Side-chain replacements in a minibinder against a Desulfuromonadales protein

The target is a formylmethanofuran dehydrogenase subunit E domain-containing protein from Desulfuromonadales, or possibly one domain of it. Its binding site combines helices bearing aromatic and charged side chains with several loops.

Target sequence: MAANAFYRMVNRQHMTTPAPDIFARIYARHGHRCTMSTLGGRIGLAVLRLRRAEWEDVRGCYLTRTCAVDGIVEVTGLSEDDGRLQVIPEGRHLLRLEHAAGRLEIELAPTALELAGNYRRLGYQLEAGWDDLDFAERERREGLREEALDALLVKLWEMGDDELLLIREENHG

The binder has 68 residues and meets this site mainly through its β-strands.

Starting sequence: MKEIKILSISVQSPEGKDPILIDGDIRYLTTYDGKQTIYHTIRNLYLYDKKTKKLTLLRERYDEEIIN

Computed backbone of the complex, before any changes:
Amino acid sequence: MAANAFYRMVNRQHMTTPAPDIFARIYARHGHRCTMSTLGGRIGLAVLRLRRAEWEDVRGCYLTRTCAVDGIVEVTGLSEDDGRLQVIPEGRHLLRLEHAAGRLEIELAPTALELAGNYRRLGYQLEAGWDDLDFAERERREGLREEALDALLVKLWEMGDDELLLIREENHG
Amino acid sequence: MKEIKILSISVQSPEGKDPILIDGDIRYLTTYDGKQTIYHTIRNLYLYDKKTKKLTLLRERYDEEIIN
């Protein structure tokens, strides 16, 4: 059996939807597609939409260490390397930005966390009895996981900010 | 402070024929400031061609889970 024919037999159900350019860049930085880097991208895009020209010396912190950090960095240009972004592990999926005129806070809404959680629970189900599974069954389950991830990412690219994010602005007066 | 702990690394060749399928599985933890622990899974499938000595990535999978 030719290698390509065998490969197609093993992976025939693996189909991914091309990501919009910004998310494709996030996945290239991150090294793979994932739920949290996608949500980090949505947080970053909201920052860009709300950012004003008079914001100077913007500094931020993200309150949990997840793949969302790569999404935030890629979209906003804030980085840990230059000190403009800190990750402070307080267990909150929240970006807090400080600037001379005030503060912007963007937190993942319960709906976003529920969607990520449902995908993670599917992962647990697919891992059941993993050590006893043969190669064909493991690959079938990987296909199911990939299909679920693709459908979820499409949804996360397209949902509105008001569904995914809780946004609060405070001005210093 | 970031700490990394490798839990397991396994590599299997389920078919053992030429060309060779290689199924890699890596599980590891990262812990940040002793407060947040993340469980990572990487499970990639490769095709190894013994004649050309080339390794081609066929399927890529990464997941993470906050386990605190």

All structures and binding effects described here come from prediction rather than measurement. Each trial makes replacements in the baseline, the best binder design up to that point.

Trial 1. Glu64Asp/Ile66Pro alters strand 4, where Glu64 hydrogen-bonds to the backbone of target Cys67 and Ile66 rests against target Thr66. The variant is expected to be a weaker binder and is dropped. It has no reliable modelled placement. Aspartate may be too short, or proline may distort the strand.

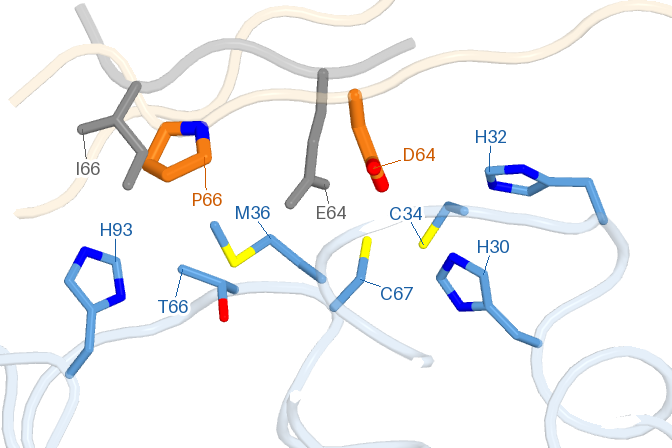
Glu64Asp/Ile66Pro near target His32, Thr66 and Cys67, with old side chains gray, new ones orange and target residues blue. Dashes in these pictures mark polar contacts in a single prediction; the description keeps to bonds found in a majority of the models.

Trial 2. Asp63Pro replaces a strand 4 residue that forms a salt bridge with target Arg145. The calculation strongly disfavors it, and the baseline stands. The bound arrangement is uncertain, but proline lacks both the charge and the backbone NH, so it probably costs the salt bridge and may disturb the strand.

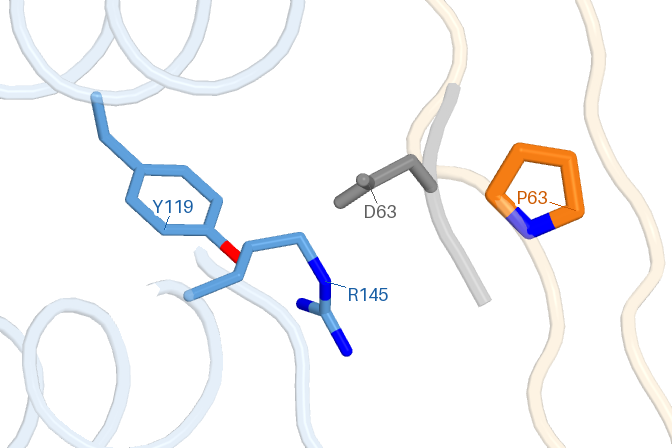
Asp63Pro with target Tyr119 and Arg145.

Trial 3. Glu60Asn changes a strand 4 residue that only grazes target Gly31, His32 and Glu146. A much weaker binder is expected, so Glu60 stays. The variant cannot be placed reliably, and the sparse original contacts do not explain so large an effect.

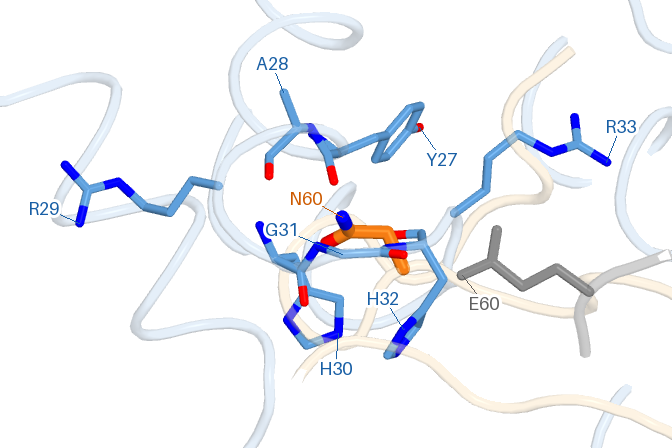
Glu60Asn, overlaid on the baseline pose, near target Gly31, His32 and Arg33.

Trial 4. Pro14Asn alters a loop residue lying against target Phe135. It is favored by the calculation and joins the baseline. Asn14 keeps that contact, while binder Gln12 gains a hydrogen bond to target Arg138. A more flexible loop may let the adjoining strand settle closer.

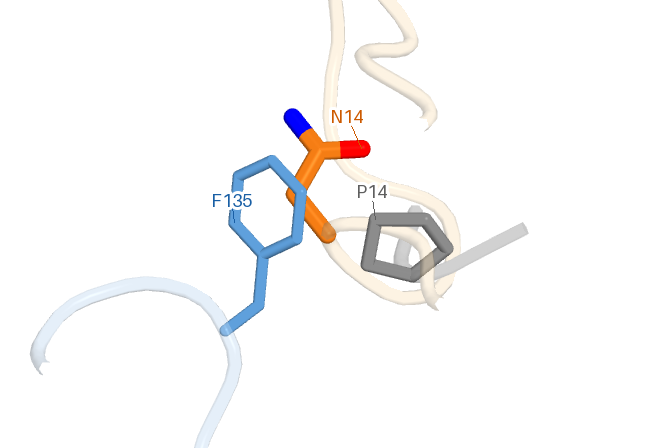
Pro14Asn beside target Phe135.

Trial 5. In Tyr32Leu/Leu47Phe, the strand 2 tyrosine lies against target Arg65, whereas the strand 3 leucine has no consistent target contact. The pair is strongly disfavored and set aside. No dependable complex emerges. Either losing the ring beside the arginine or crowding at binder position 47 could be responsible.

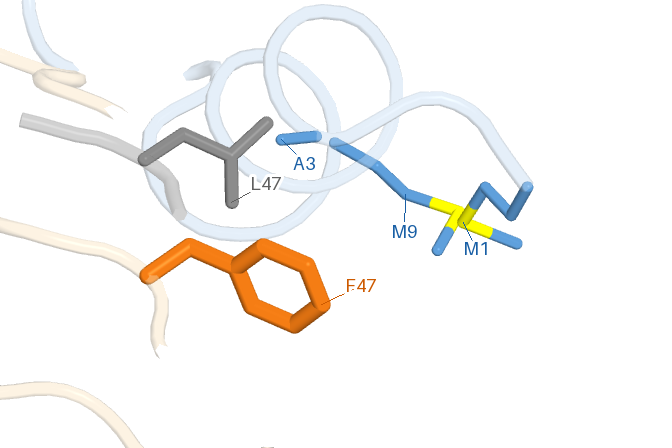
Leu47Phe with target Met1, Ala3 and Met9.

Trial 6. Asp23Ser/Glu65Phe replaces two acids. Asp23, on strand 2, touches target Phe135 and sits near the like charge of Glu139; Glu65, on strand 4, touches target Arg120 and hydrogen-bonds to Tyr124. The variant is expected to be a stronger binder and becomes the baseline. The binder shifts, with Ser23 still against target Phe135 and Phe65 covering target Tyr119, Arg120, Gly123 and Tyr124. The ring plausibly fills the space above the glycine while serine relieves repulsion, though their contributions cannot be separated.

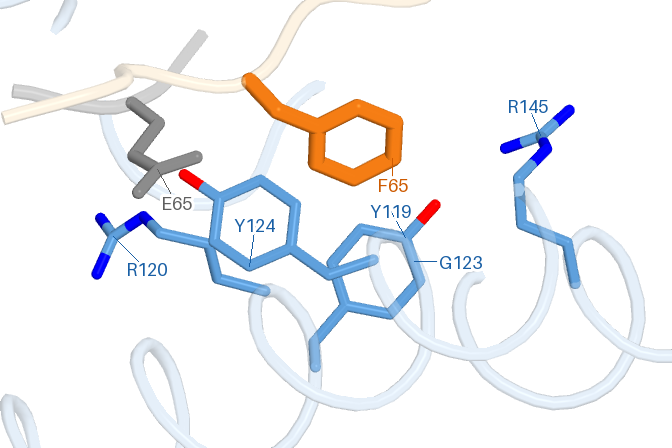
Glu65Phe with target Tyr119, Arg120, Gly123 and Tyr124.

Trial 7. Leu58Met/Phe65Asn replaces that ring and a strand 4 leucine touching target Phe6 and Tyr7. The calculation disfavors the pair by a wide margin, and neither is kept. Met58 reaches only target Tyr7, and Asn65 only target Arg120. Reduced nonpolar contact at either position is a likely cause.

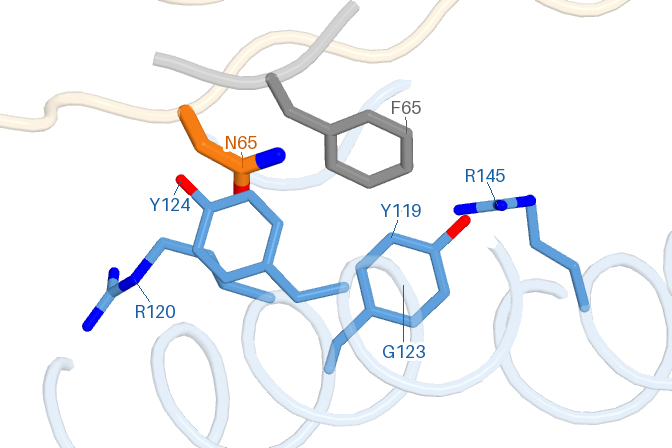
Phe65Asn with target Tyr119, Arg120, Gly123 and Tyr124.

Trial 8. Tyr39Phe/Tyr62Lys changes Tyr39 on strand 3, which hydrogen-bonds to target Glu127, and Tyr62 on strand 4, which touches target His32. The calculation favors the pair, and both carry forward. Phe39 still touches target Glu127, Lys62 adds a backbone hydrogen bond to target His32, and binder Arg27 gains a salt bridge to target Glu127. Removing the hydroxyl may free that glutamate for the arginine, but the gain could equally come from position 62.

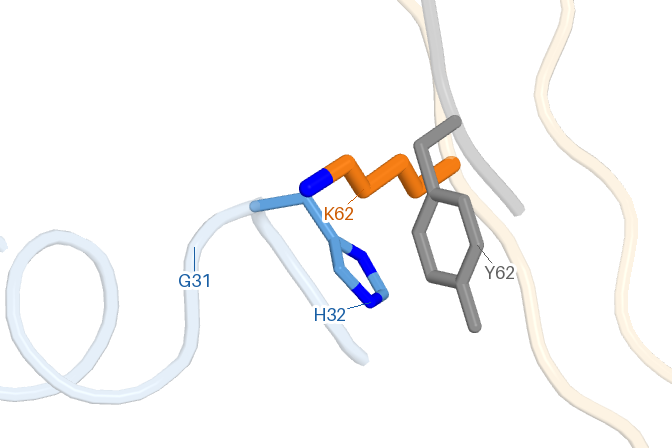
Tyr62Lys beside target Gly31 and His32.

Trial 9. Asp63Asn/Glu64Ile neutralizes adjacent acids. Asp63 bonds to target Tyr119 and Arg145, while Glu64 hydrogen-bonds to target His32 and touches Cys67. This design is expected to be a much weaker binder, leaving the baseline unchanged. Its contacts cannot be assigned with confidence. As in trials 1 and 2, the loss of a well-placed carboxylate is a plausible reason.

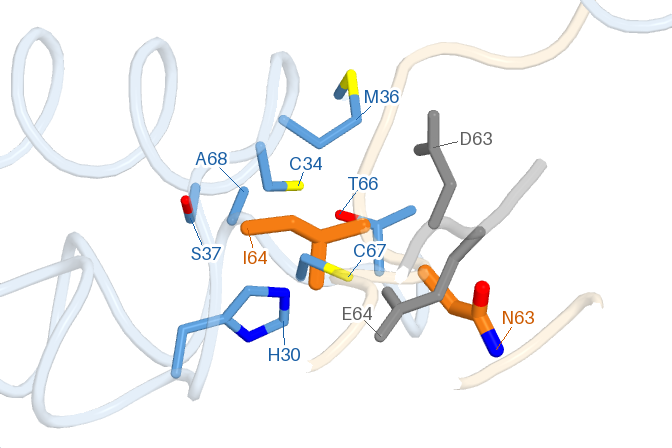
Asp63Asn/Glu64Ile, overlaid on the baseline pose, near target His30, Thr66 and Cys67.

Trial 10. In Arg27Ile/Leu58Val, the strand 2 arginine forms salt bridges with target Glu127 and Asp131 and lies against Trp130; the leucine touches target Tyr7. Strongly disfavored by the calculation, the pair is discarded. Its position on the target is unresolved. Isoleucine cannot make the salt bridges, and valine may fall short of the tyrosine.

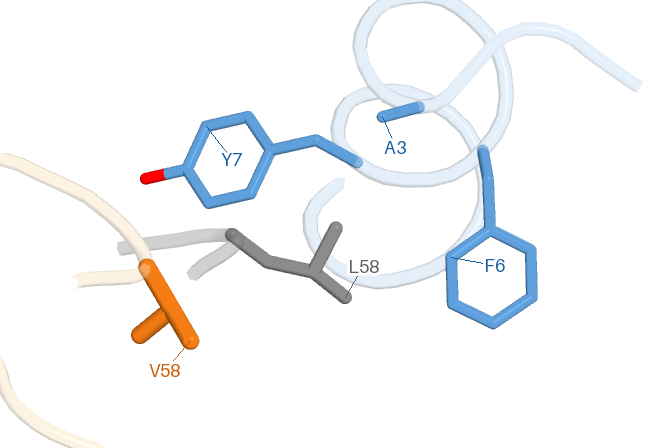
Leu58Val, overlaid on the baseline pose, near target Ala3, Phe6 and Tyr7.

Trial 11. Asp25Ser changes a strand 2 residue that rests against target Trp130 and hydrogen-bonds to it. A stronger binder is expected, and the replacement enters the baseline. Ser25 retains the hydrogen bond, while binder Ser8 and Ser10 gain hydrogen bonds to target Asp131. Removing a negative charge near that aspartate probably eases the approach of strand 1.

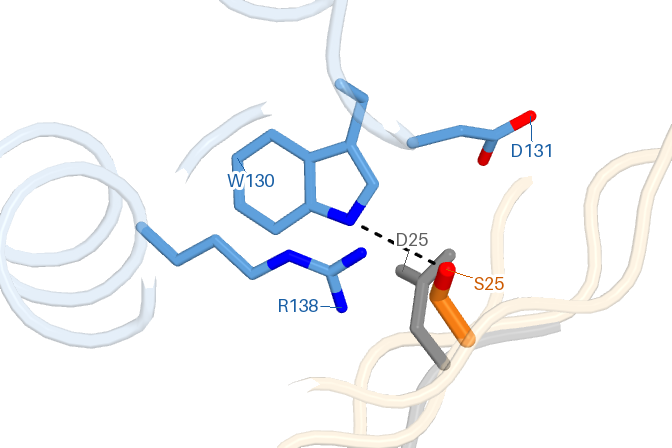
Asp25Ser with target Trp130, Asp131 and Arg138.

Trial 12. Pro19Ile/Phe39Val replaces a loop proline touching target Phe6 and a ring touching target Tyr124 and Glu127. The calculation disfavors the variant, and the baseline holds. Ile19 meets target Ala3 instead, Val39 makes no persistent contact, and binder Arg27 loses its salt bridge to target Glu127. Valine is probably too small here, although the loop change may contribute.

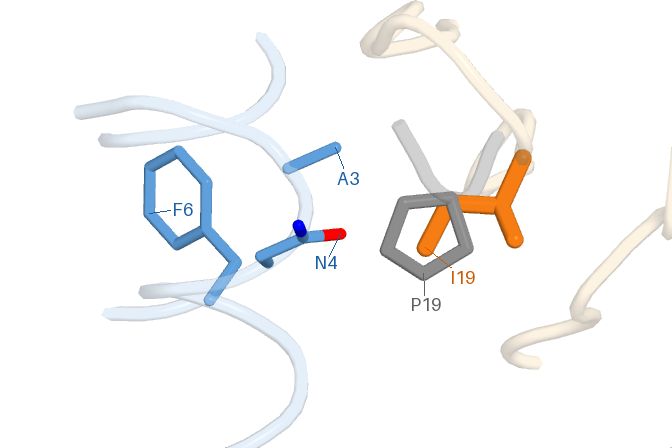
Pro19Ile with target Ala3, Asn4 and Phe6.

Trial 13. Ser13Ala/Phe39Lys replaces the same ring and a strand 1 serine in marginal contact with target Phe135. The result is expected to be a weaker binder and is not retained. Ala13 remains peripheral. Lys39 forms a salt bridge with target Glu127, but binder Arg43 loses its own, suggesting that lysine merely exchanges one ion pair for another while giving up aromatic packing.

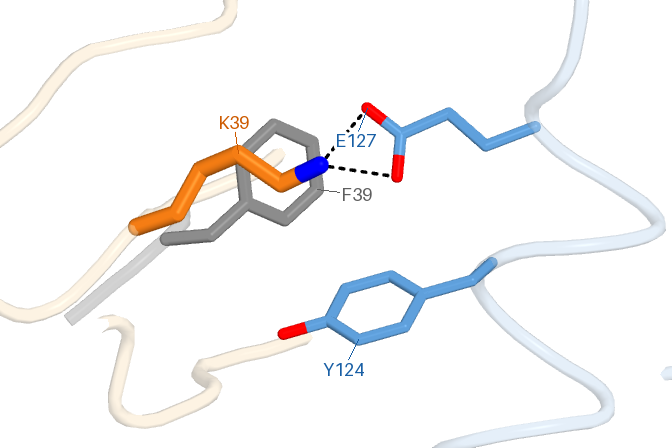
Phe39Lys with target Tyr124 and Glu127.

Trial 14. Gln12Tyr/Arg59Tyr alters strands 1 and 4. Gln12 hydrogen-bonds to the backbone of target Asp131 and touches Leu133 and Arg138; Arg59 pairs with target Glu139 and touches Tyr7 and Glu142. The calculation heavily disfavors the variant, which is dropped. No trustworthy pose is obtained. Crowding by either ring, or the loss of these polar bonds, could account for the outcome.

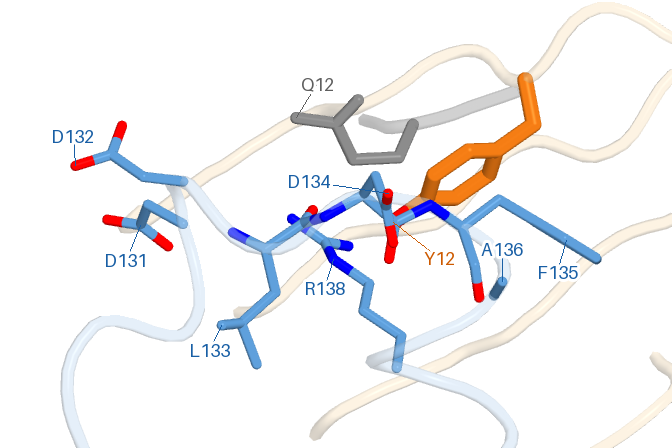
Gln12Tyr, overlaid on the baseline pose, near target Asp131, Leu133 and Arg138.

Trial 15. Ser23Ile replaces a serine that touches target Phe135 and hydrogen-bonds to Arg138. Predicted binding is essentially unchanged, and Ser23 stays. Ile23 lies against target Phe135, Arg138 and Glu139, so added packing may offset the lost hydrogen bonding.

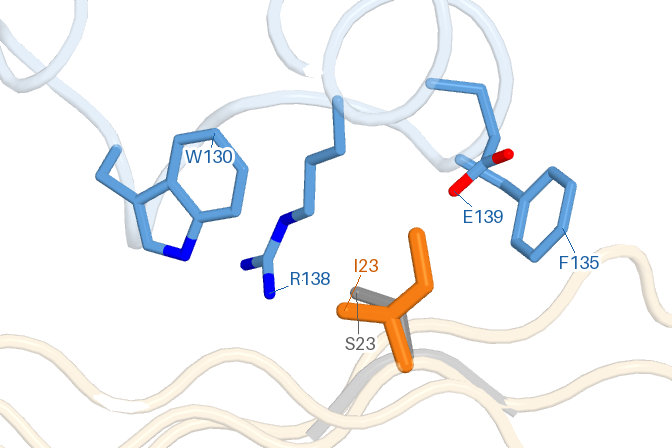
Ser23Ile with target Phe135, Arg138 and Glu139.

Trial 16. Lys5Glu/Thr41Ser changes a strand 1 lysine with no lasting target contact and a strand 3 threonine that touches and hydrogen-bonds to target Glu127. The pair is neither favored nor disfavored by the calculation, and the baseline remains. Ser41 preserves the hydrogen bond, suggesting that the hydroxyl matters more than the methyl group.

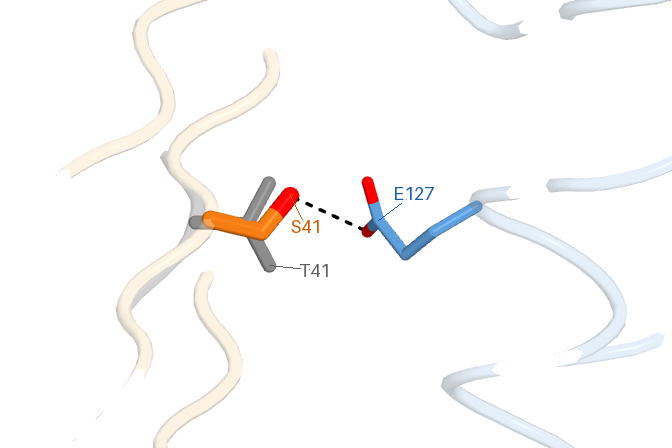
Thr41Ser beside target Glu127.

The best design is that of trial 11, which carries Pro14Asn/Asp23Ser/Asp25Ser/Tyr39Phe/Tyr62Lys/Glu65Phe. It is expected to be a much stronger binder than the starting design, and its interface is predicted with confidence.

Final sequence: MKEIKILSISVQSNEGKDPILISGSIRYLTTYDGKQTIFHTIRNLYLYDKKTKKLTLLRERKDEFIIN

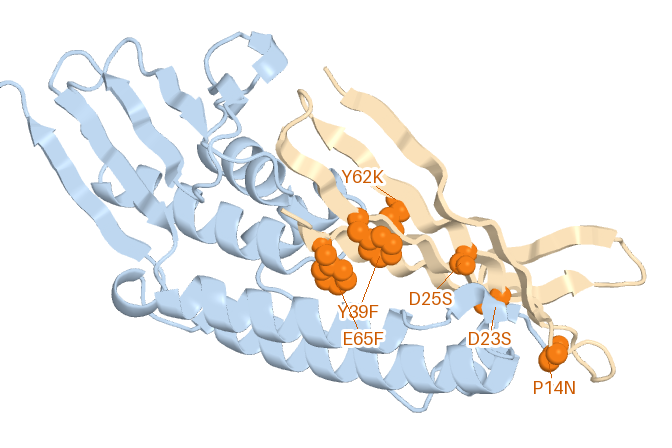
The final complex, with the target pale blue, the binder pale orange and side chains that differ from the start shown as orange spheres.

Against this target, the predictions favor nonpolar side chains opposite the aromatic helix surfaces: binder Phe65 over target Tyr119, Gly123 and Tyr124, Phe39 beside target Tyr124, and Leu58 against target Tyr7. They also favor complementary charges. Binder Arg27, Arg43, Arg59 and Arg61 together engage target Glu127, Asp131, Glu139, Glu142 and Glu146, while binder Asp63 pairs with target Arg145 and binder Glu64 hydrogen-bonds to target His30 and His32.

Facing the stretch from target Trp130 to Glu139, the predictions prefer uncharged binder residues: asparagine at 14, serine at 25, and serine or isoleucine at 23. They argue against acids at 23 and 25, proline at 63, asparagine in place of Glu60, small or charged substitutes for the rings at 39 and 65, and removal of the salt-bridging arginines at 27 and 59. Only positions 14, 23, 25, 60 and 63 are tested singly, so the other preferences are inferred from paired replacements and modelled contacts.